Researcher: The surface this nanobody covers on Protein YffB, from Pseudomonadota, is largely helical, with small nonpolar side chains lying among charged ones.

The target sequence is MIRIYGIRNCDSMKKAFAWLDAHDVTYEFHDYKKHGIEPATLTRWLTRAARSELINTRGTTWRKLNDTDKTIDNDADAVALMAAHPSLIKRPVIDTEEGVLLVGFDAARYATALRGGQGE

The starting nanobody is EVQLVESGGGVVQPGGSLRLSCAASGFTISKTTMYWYRQAAGIERELIATIGPSGLAVYVDSVKGRFTISRDNSENTMYLQMNSLRAEDTGLYYCARLVFGPDPYLYWGQGTLVTVSS

The two are predicted to dock like this:
């Protein structure tokens, strides 16, 4: 099972969907705005990616945070922040049952990780 | 054995206040991240507030300024003070604890019902 996480109406999401469809990859889409994101999922991601790789600090949601929220220095607080404000999470995120985690769209990385696995 | 027991739910008028409690046993509440969720009929559970081991409290926008999460480490109990309640705050309120491990998960309490109606 391949899950792609993010929000609709984002260029990187459109590119990711187009790539997956063109390569006949079966996936489920998890819309952050519709479903939020489970703290357990974020905790698993942080075993495979740094906080700086997951948190988008360039957007409006980040700029609206108070100073205390912007100075988090541990994974547990980062999980809480992202769960409360899912728009902070970078997109797309690909998460597979085989343990592959891809943050952001990159066609070369998708080809290596998703096609090299051949449905695993 | 780990247990989470919510209490303090009830019926209140719009603009009213309630204080929810989450009594924990089987683990130390101050050493983990604790969560409050709520679930209205026909809707997925939604996160509303969280408190981490450092005491950092984070709130979703819909409750920020109205709800306060806190804990009493000596009683091993988390609280949710809810002020300025609105009809859309009606729902079943759950506390949850994040359980670490190779496959982390949320451990849920049974829930306590809050009804805001005139």
């Amino acid at each position: 099972m391949i899950r792609i996480y993010g929000i609709r109406n984002c260029d990187s999401m459109k590119k990711a969907f187009a790539w997956l469809d063109a390569h006949d990859v079966t996936y489920e889409f998890h819309d952050y705005k519709k479903h939020g994101i489970e703290p357990a999922t974020l905790t698993r991601w942080l075993t495979r990616a740094a906080r700086s790789e997951l948190i988008n600090t360039r957007g409006t949601t980040w700029r609206k945070l108070n100073d205390t929220d912007k100075t988090i220095d541990n994974d547990a607080d980062a999980v809480a922040l992202m769960a409360a404000h899912p728009s902070l999470i970078k997109r797309p995120v690909i998460d597979t049952e085989e343990g592959v985690l891809l943050v952001g769209f990159d066609a070369a990385r998708y080809a290596t990780a998703l096609r090299g696995g051949q449905g695993e | 054995e780990v247990q989470l027991v919510e209490s303090g739910g009830g019926v209140v008028q719009p603009g009213g206040s309630l204080r929810l409690s989450c009594a924990a046993s089987g683990f130390t509440i101050s050493k983990t991240t604790m969560y409050w969720y709520r679930q209205a009929a026909g809707i997925e559970r939604e996160l509303i507030a969280t408190i981490g081991p450092s005491g950092l409290a984070v709130y979703v926008d819909s409750v920020k300024g109205r709800f306060t999460i806190s804990r009493d480490n000596s009683e091993n109990t988390m609280y949710l003070q809810m002020n300025s309640l609105r009809a859309e705050d009606t729902g079943l309120y759950y506390c949850a604890r994040l359980v670490f491990g190779p496959d982390p998960y949320l451990y849920w309490g049974q829930g306590t019902l809050v009804t805001v109606s005139s």

How should I read the comparisons?

Modeller: The structures, and every verdict on whether a substitution strengthens, weakens or maintains binding, are computed rather than measured. Each step modifies the baseline, meaning the best design so far. Numbering runs sequentially along each chain and follows no antibody scheme.

Researcher: Binder Y105, in CDR3, only grazes target A40. Would Y to I at position 105 tighten or loosen the grip on the target?

Modeller: Loosen it, by prediction. Isoleucine makes no lasting target contact, though losing so slight a touch hardly explains the result. The starting design remains the baseline.

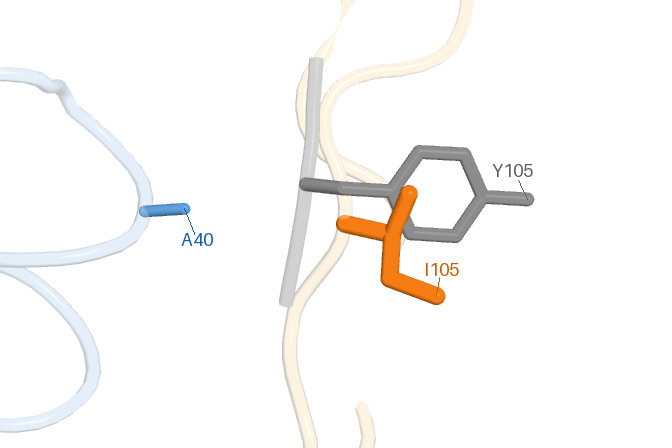
Y to I at binder position 105 beside target A40, with the old side chain gray, the new one orange and the target blue. Throughout, dashed lines are the polar contacts of just the one model drawn; only those that persist from model to model count as bonds in the text.

Researcher: In CDR1, binder T33 lightly brushes target A76 and A80. Describe how the variant with T to L at position 33 binds compared with the baseline.

Modeller: It is predicted to bind far more weakly, and it cannot be placed reliably on the target. Leucine may need more room than this spot offers.

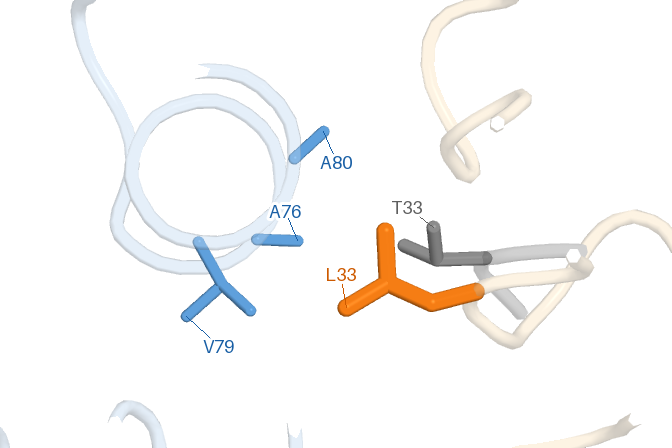
T to L at binder position 33, with target A76, V79 and A80.

Researcher: Predict the consequence for target engagement of T to W at position 33, replacing that same threonine beside the target's alanines.

Modeller: Probably much weaker engagement. No trustworthy binding arrangement emerges, so I can only infer that the large ring, like leucine, crowds the target helix. Threonine stays.

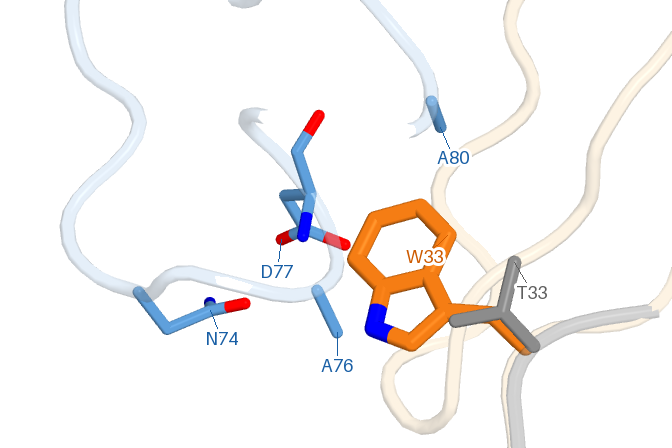
T to W at binder position 33, laid onto the earlier design's pose, with target N74, A76, D77 and A80.

Researcher: Binder G52, in CDR2, just reaches target D77. Relative to the baseline, does G to Q at position 52 give a tighter or a looser binder?

Modeller: Looser, as modelled. Glutamine forms a hydrogen bond to target D77, but binder L56 stops resting against that aspartate. The long side chain may disturb its neighbour's packing, costing more than the new bond returns.

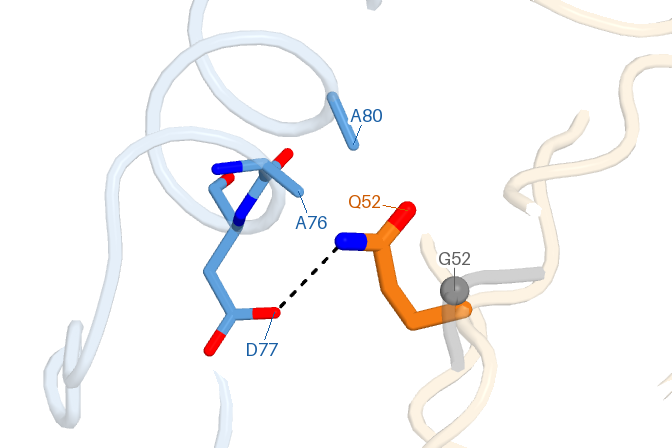
G to Q at binder position 52, with target A76, D77 and A80.

Researcher: Binder T50, also in CDR2, sits against target A80. Would you expect T to Y at position 50 to destabilise the complex?

Modeller: Yes, the complex is likely to be severely destabilised. The variant's placement is uncertain, but a space that fits threonine against alanine plausibly cannot take an aromatic ring.

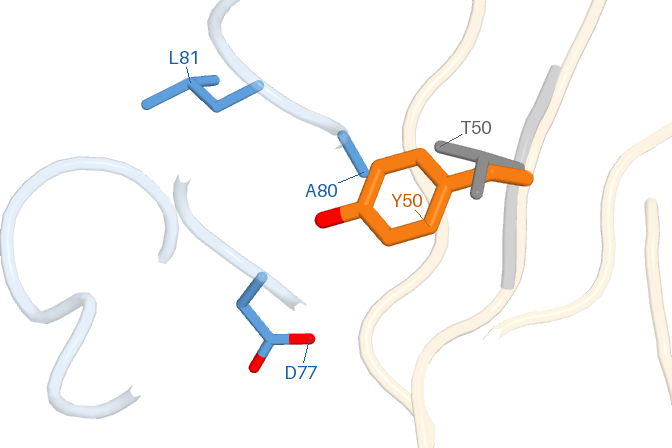
T to Y at binder position 50, with target D77, A80 and L81.

Researcher: In CDR3, binder P104 nestles against target A40, T43 and R44, and also makes a backbone hydrogen bond to R44. Would P to D at position 104 tighten or loosen the grip?

Modeller: Loosen it greatly, the prediction says, with no dependable pose. Aspartate might seem a good partner for arginine, but it probably sacrifices both the nonpolar ring contact and proline's restraint on the loop.

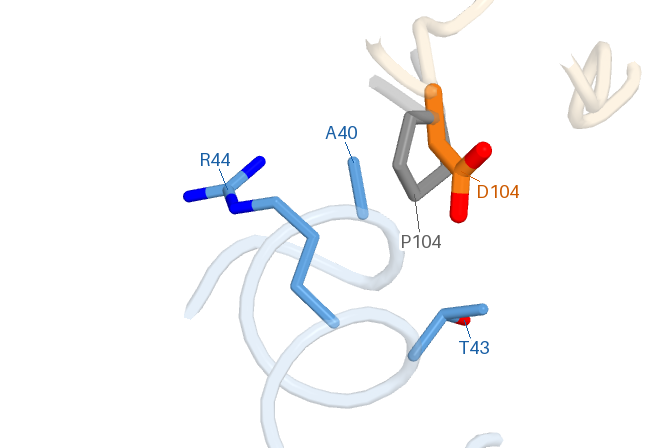
P to D at binder position 104, with target A40, T43 and R44.

Researcher: Return to binder Y105 and its faint contact with target A40. How does the variant with Y to M at position 105 bind compared with the baseline?

Modeller: It is expected to bind about as the baseline does, so tyrosine stays. Methionine keeps the light touch on A40, and binder L56 gains contact with target T68. A flexible, unbranched chain may suit this loop position better than isoleucine, which branches close to the backbone.

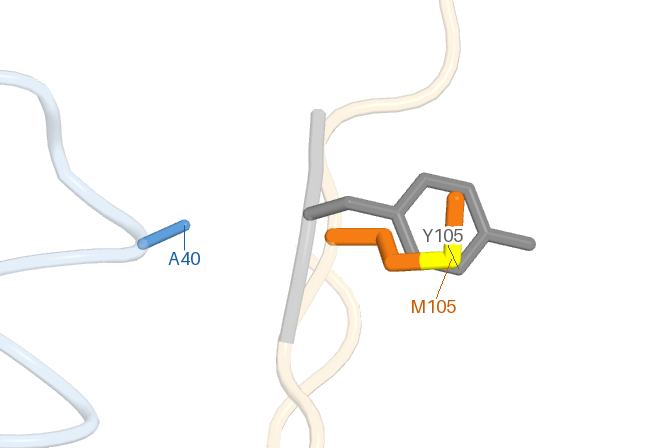
Y to M at binder position 105, with target A40.

Researcher: Binder G52 still lies at the edge of target D77. What do you predict for engagement after G to D at position 52?

Modeller: Probably far weaker engagement. There is no reliable complex to inspect, but placing a negative charge beside the target's aspartate would be expected to cause repulsion.

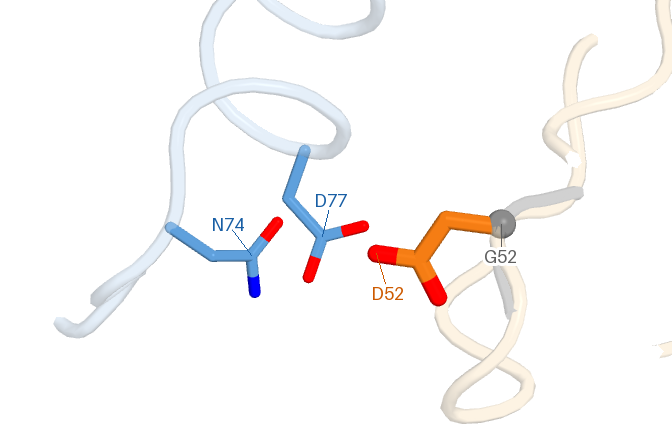
G to D at binder position 52, laid onto the earlier design's pose, with target N74 and D77.

Researcher: Binder V58, in CDR2, leans on target L81 and A84. Is the variant with V to N at position 58 tighter or looser than the baseline?

Modeller: Much looser in the prediction, and its position on the target is unresolved. Asparagine likely brings a polar amide onto a greasy patch that cannot replace its hydrogen bonds with water.

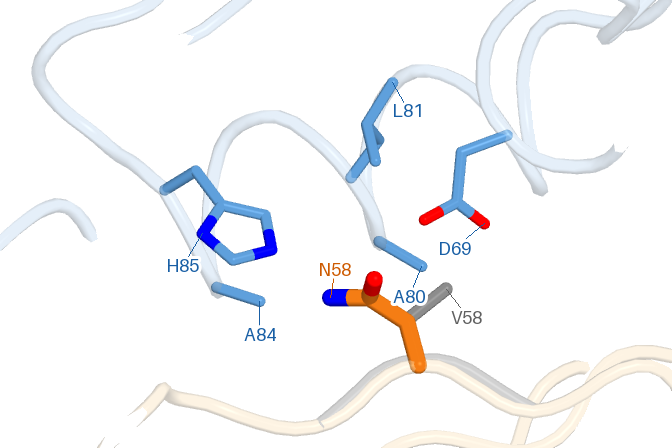
V to N at binder position 58, laid onto the earlier design's pose, with target D69, A80, L81, A84 and H85.

Researcher: In CDR1, binder Y35 lies against target P39. Would you expect Y to V at position 35 to destabilise the complex?

Modeller: Yes, it is likely destabilised. Valine scarcely reaches P39. Elsewhere, binder Y37 gains a hydrogen bond to target E38, while binder P53 and L98 settle against target A76 and P39 respectively. These gains apparently do not replace the broad contact an aromatic ring offers proline.

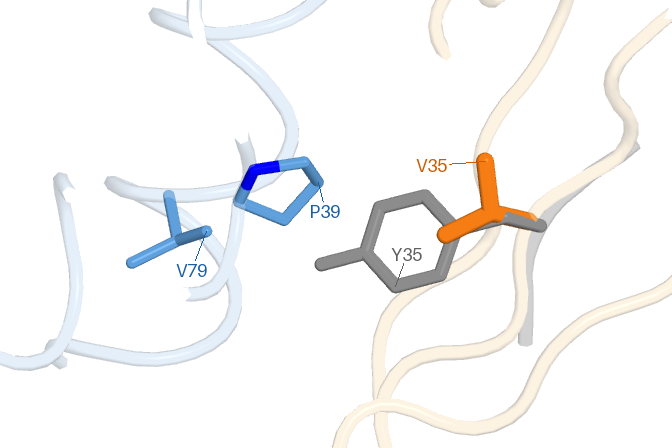
Y to V at binder position 35, with target P39 and V79.

Researcher: Binder Y59, in CDR2, skims target A84 and H85. Predict the consequence of Y to I at position 59.

Modeller: Probably no real change in engagement, and the baseline stands. Isoleucine retains a marginal contact with H85, and binder L98 picks up target P39. The tyrosine ring seems to contribute little here.

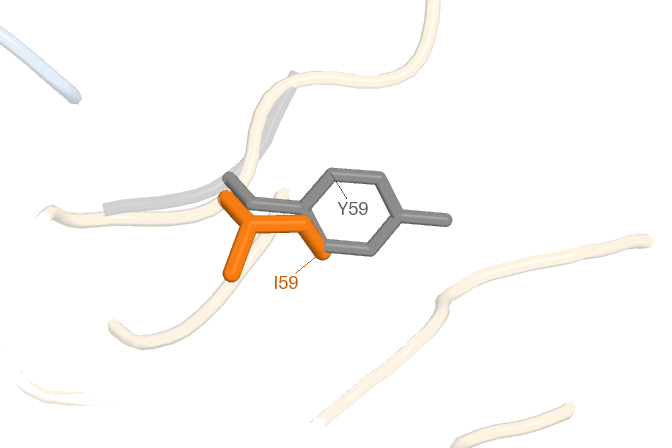
Y to I at binder position 59, with no target residue close enough to be drawn.

Researcher: Take binder T33 again, in light contact with target A76 and A80. Does T to D at position 33 make a tighter or a looser binder?

Modeller: Neither; predicted affinity roughly matches the baseline, so threonine remains. Aspartate and binder P53 both rest against target A76, and binder L98 meets target P39, but the new charge sits near target D77. Packing and repulsion may cancel. Aspartate is also smaller than leucine or tryptophan, which fits a size limit here.

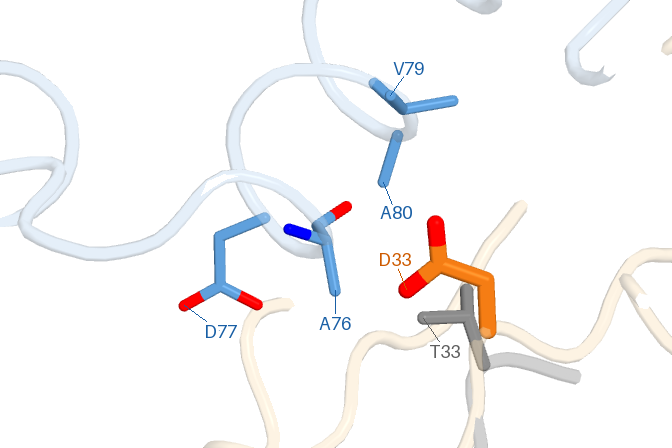
T to D at binder position 33, with target A76, D77, V79 and A80.

Researcher: Binder S54, in CDR2, makes a hydrogen bond to target D77. Would S to P at position 54 destabilise the complex?

Modeller: Yes, probably by a large margin, and no convincing bound arrangement appears. Proline has neither a hydroxyl nor a backbone NH to offer the aspartate, and it may also distort the loop.

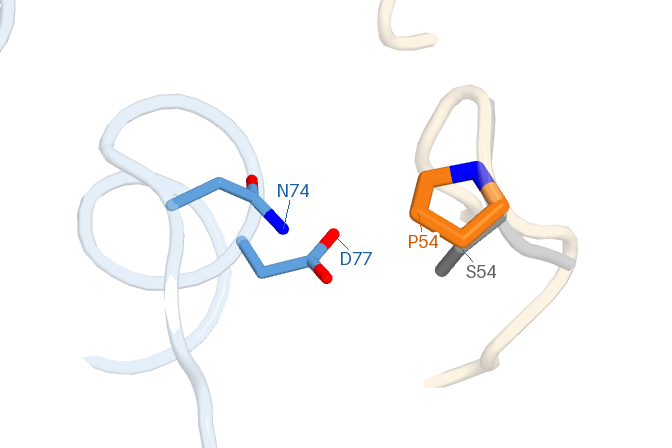
S to P at binder position 54, laid onto the earlier design's pose, with target N74 and D77.

Researcher: Binder K31, in CDR1, has no persistent contact with the target. Would K to D at position 31 tighten or loosen the grip?

Modeller: Tighten it, according to the prediction, and this variant becomes the baseline. Aspartate has no regular target partner either, so contacts do not explain the gain. Longer-range electrostatics or a change in loop preference could contribute.

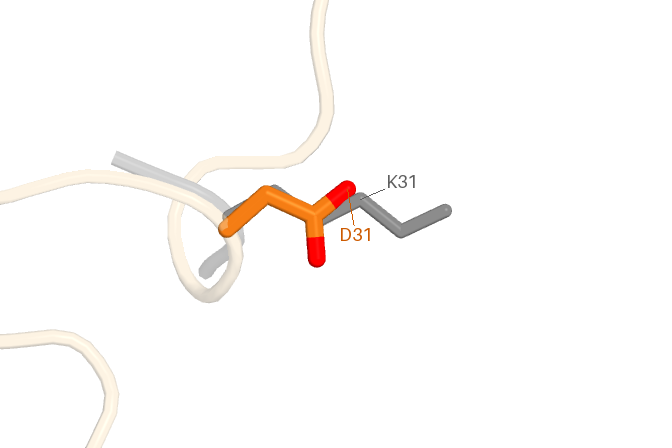
K to D at binder position 31, with no target residue close enough to be drawn.

Researcher: In CDR3, binder F100 presses on target T43. Describe how the variant with F to T at position 100 binds compared with the new baseline.

Modeller: It is computed to bind more tightly, so T100 is carried forward with D31. Threonine gives up the contact with T43 and finds no steady replacement, which leaves the gain unexplained. Perhaps the bulky ring hinders the seating of the loop.

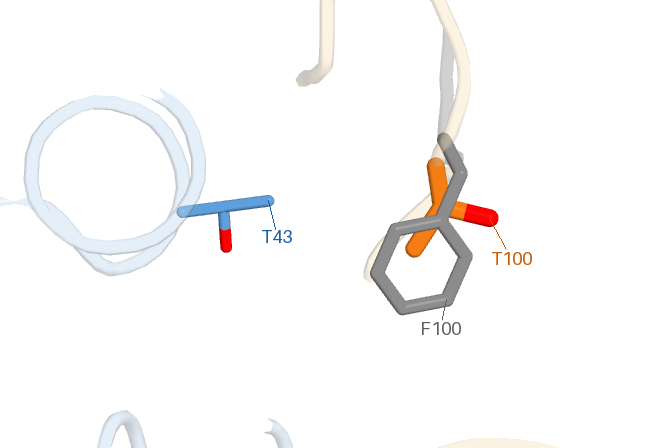
F to T at binder position 100, with target T43.

Researcher: This step replaces binder G52, which only just touches target D77. Predict the consequence of G to T at position 52.

Modeller: Probably stronger engagement, and T52 joins the baseline. Threonine both hydrogen-bonds to D77 and fits against it. Binder L56 gains target L81 and binder V58 gains target A80, although binder L47 loses target A84 and binder Y59 loses a backbone hydrogen bond to target H85. A short, neutral donor seems to suit the site, avoiding glutamine's length and aspartate's charge.

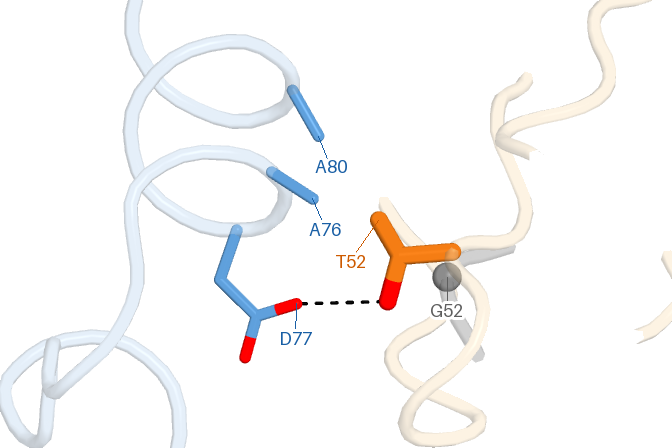
G to T at binder position 52, with target A76, D77 and A80.

Researcher: Binder A57, in CDR2, makes no sustained target contact. Relative to the baseline, is the variant with A to K at position 57 tighter or looser?

Modeller: Neither; modelled affinity is about the same, and alanine stays. Lysine also finds no lasting partner, while binder L47 regains target A84 and binder L98 loses target A40. The side chain probably points toward solvent.

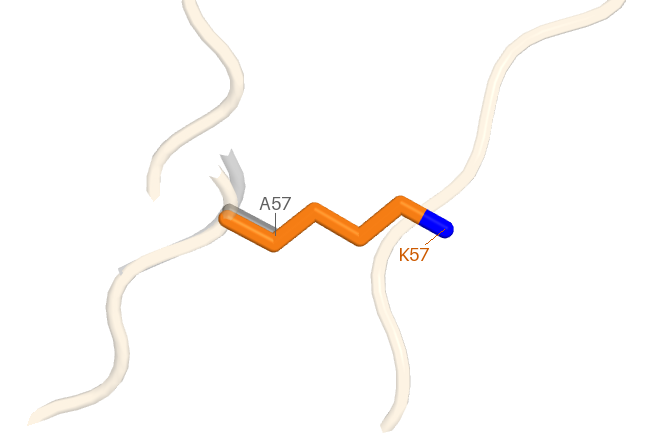
A to K at binder position 57, with no target residue close enough to be drawn.

Researcher: Binder L106, in CDR3, rests on target P39. Would you expect L to M at position 106 to destabilise the complex?

Modeller: No, stability likely stays about the same, so leucine is retained. Methionine reaches target E38 as well as P39, binder L47 recovers target A84, and binder L98 adds target P39. Both side chains appear to cover the proline adequately, and added contacts need not raise predicted affinity.

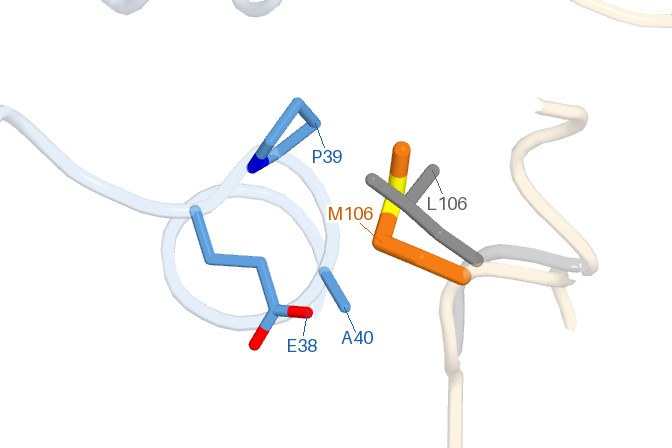
L to M at binder position 106, with target E38, P39 and A40.

Researcher: Which design comes out best overall?

Modeller: The one combining K to D at position 31, G to T at position 52 and F to T at position 100. It is predicted to bind far better than the start, and its interface is modelled with confidence.

Its sequence is EVQLVESGGGVVQPGGSLRLSCAASGFTISDTTMYWYRQAAGIERELIATITPSGLAVYVDSVKGRFTISRDNSENTMYLQMNSLRAEDTGLYYCARLVTGPDPYLYWGQGTLVTVSS

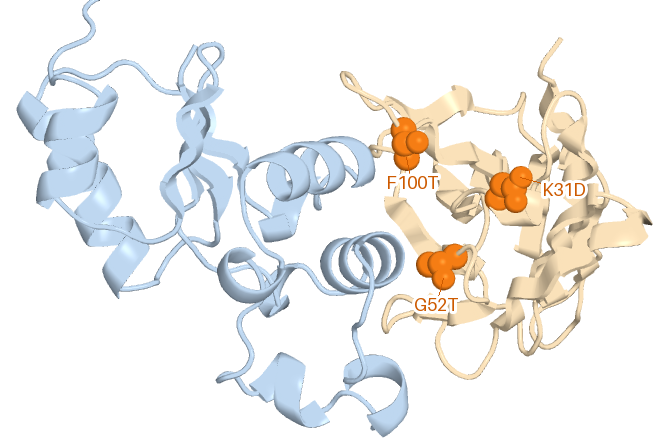
The whole final complex, with the target pale blue, the binder pale orange and the side chains that differ from the start as orange spheres.

Researcher: What does this target want from a binder?

Modeller: Around target D77, the predictions favor short, neutral hydrogen-bond donors, as in binder T52 and S54. Along target A80, L81, A83 and A84, they favor a compact T50 and a nonpolar V58, flanked by binder L47, L56 and V60. Target P39 is covered by the binder's aromatic Y35 and by leucine or methionine at 106. Binder P104 supplies a rigid ring against target A40, T43 and R44, with binder L98 also on A40, and the binder's framework E44 hydrogen-bonds to target H35. Away from steady contact, the predictions prefer aspartate to lysine at binder position 31 and threonine to phenylalanine at 100, for unclear reasons, while 57 and 59 tolerate the substitutions tried.

On the binder, they argue against large hydrophobic side chains at 33, an aromatic ring at 50, a long or acidic residue at 52, proline at 54, a polar amide at 58 and isoleucine at 105. They also disfavor shrinking Y35 to valine or trading P104 for aspartate.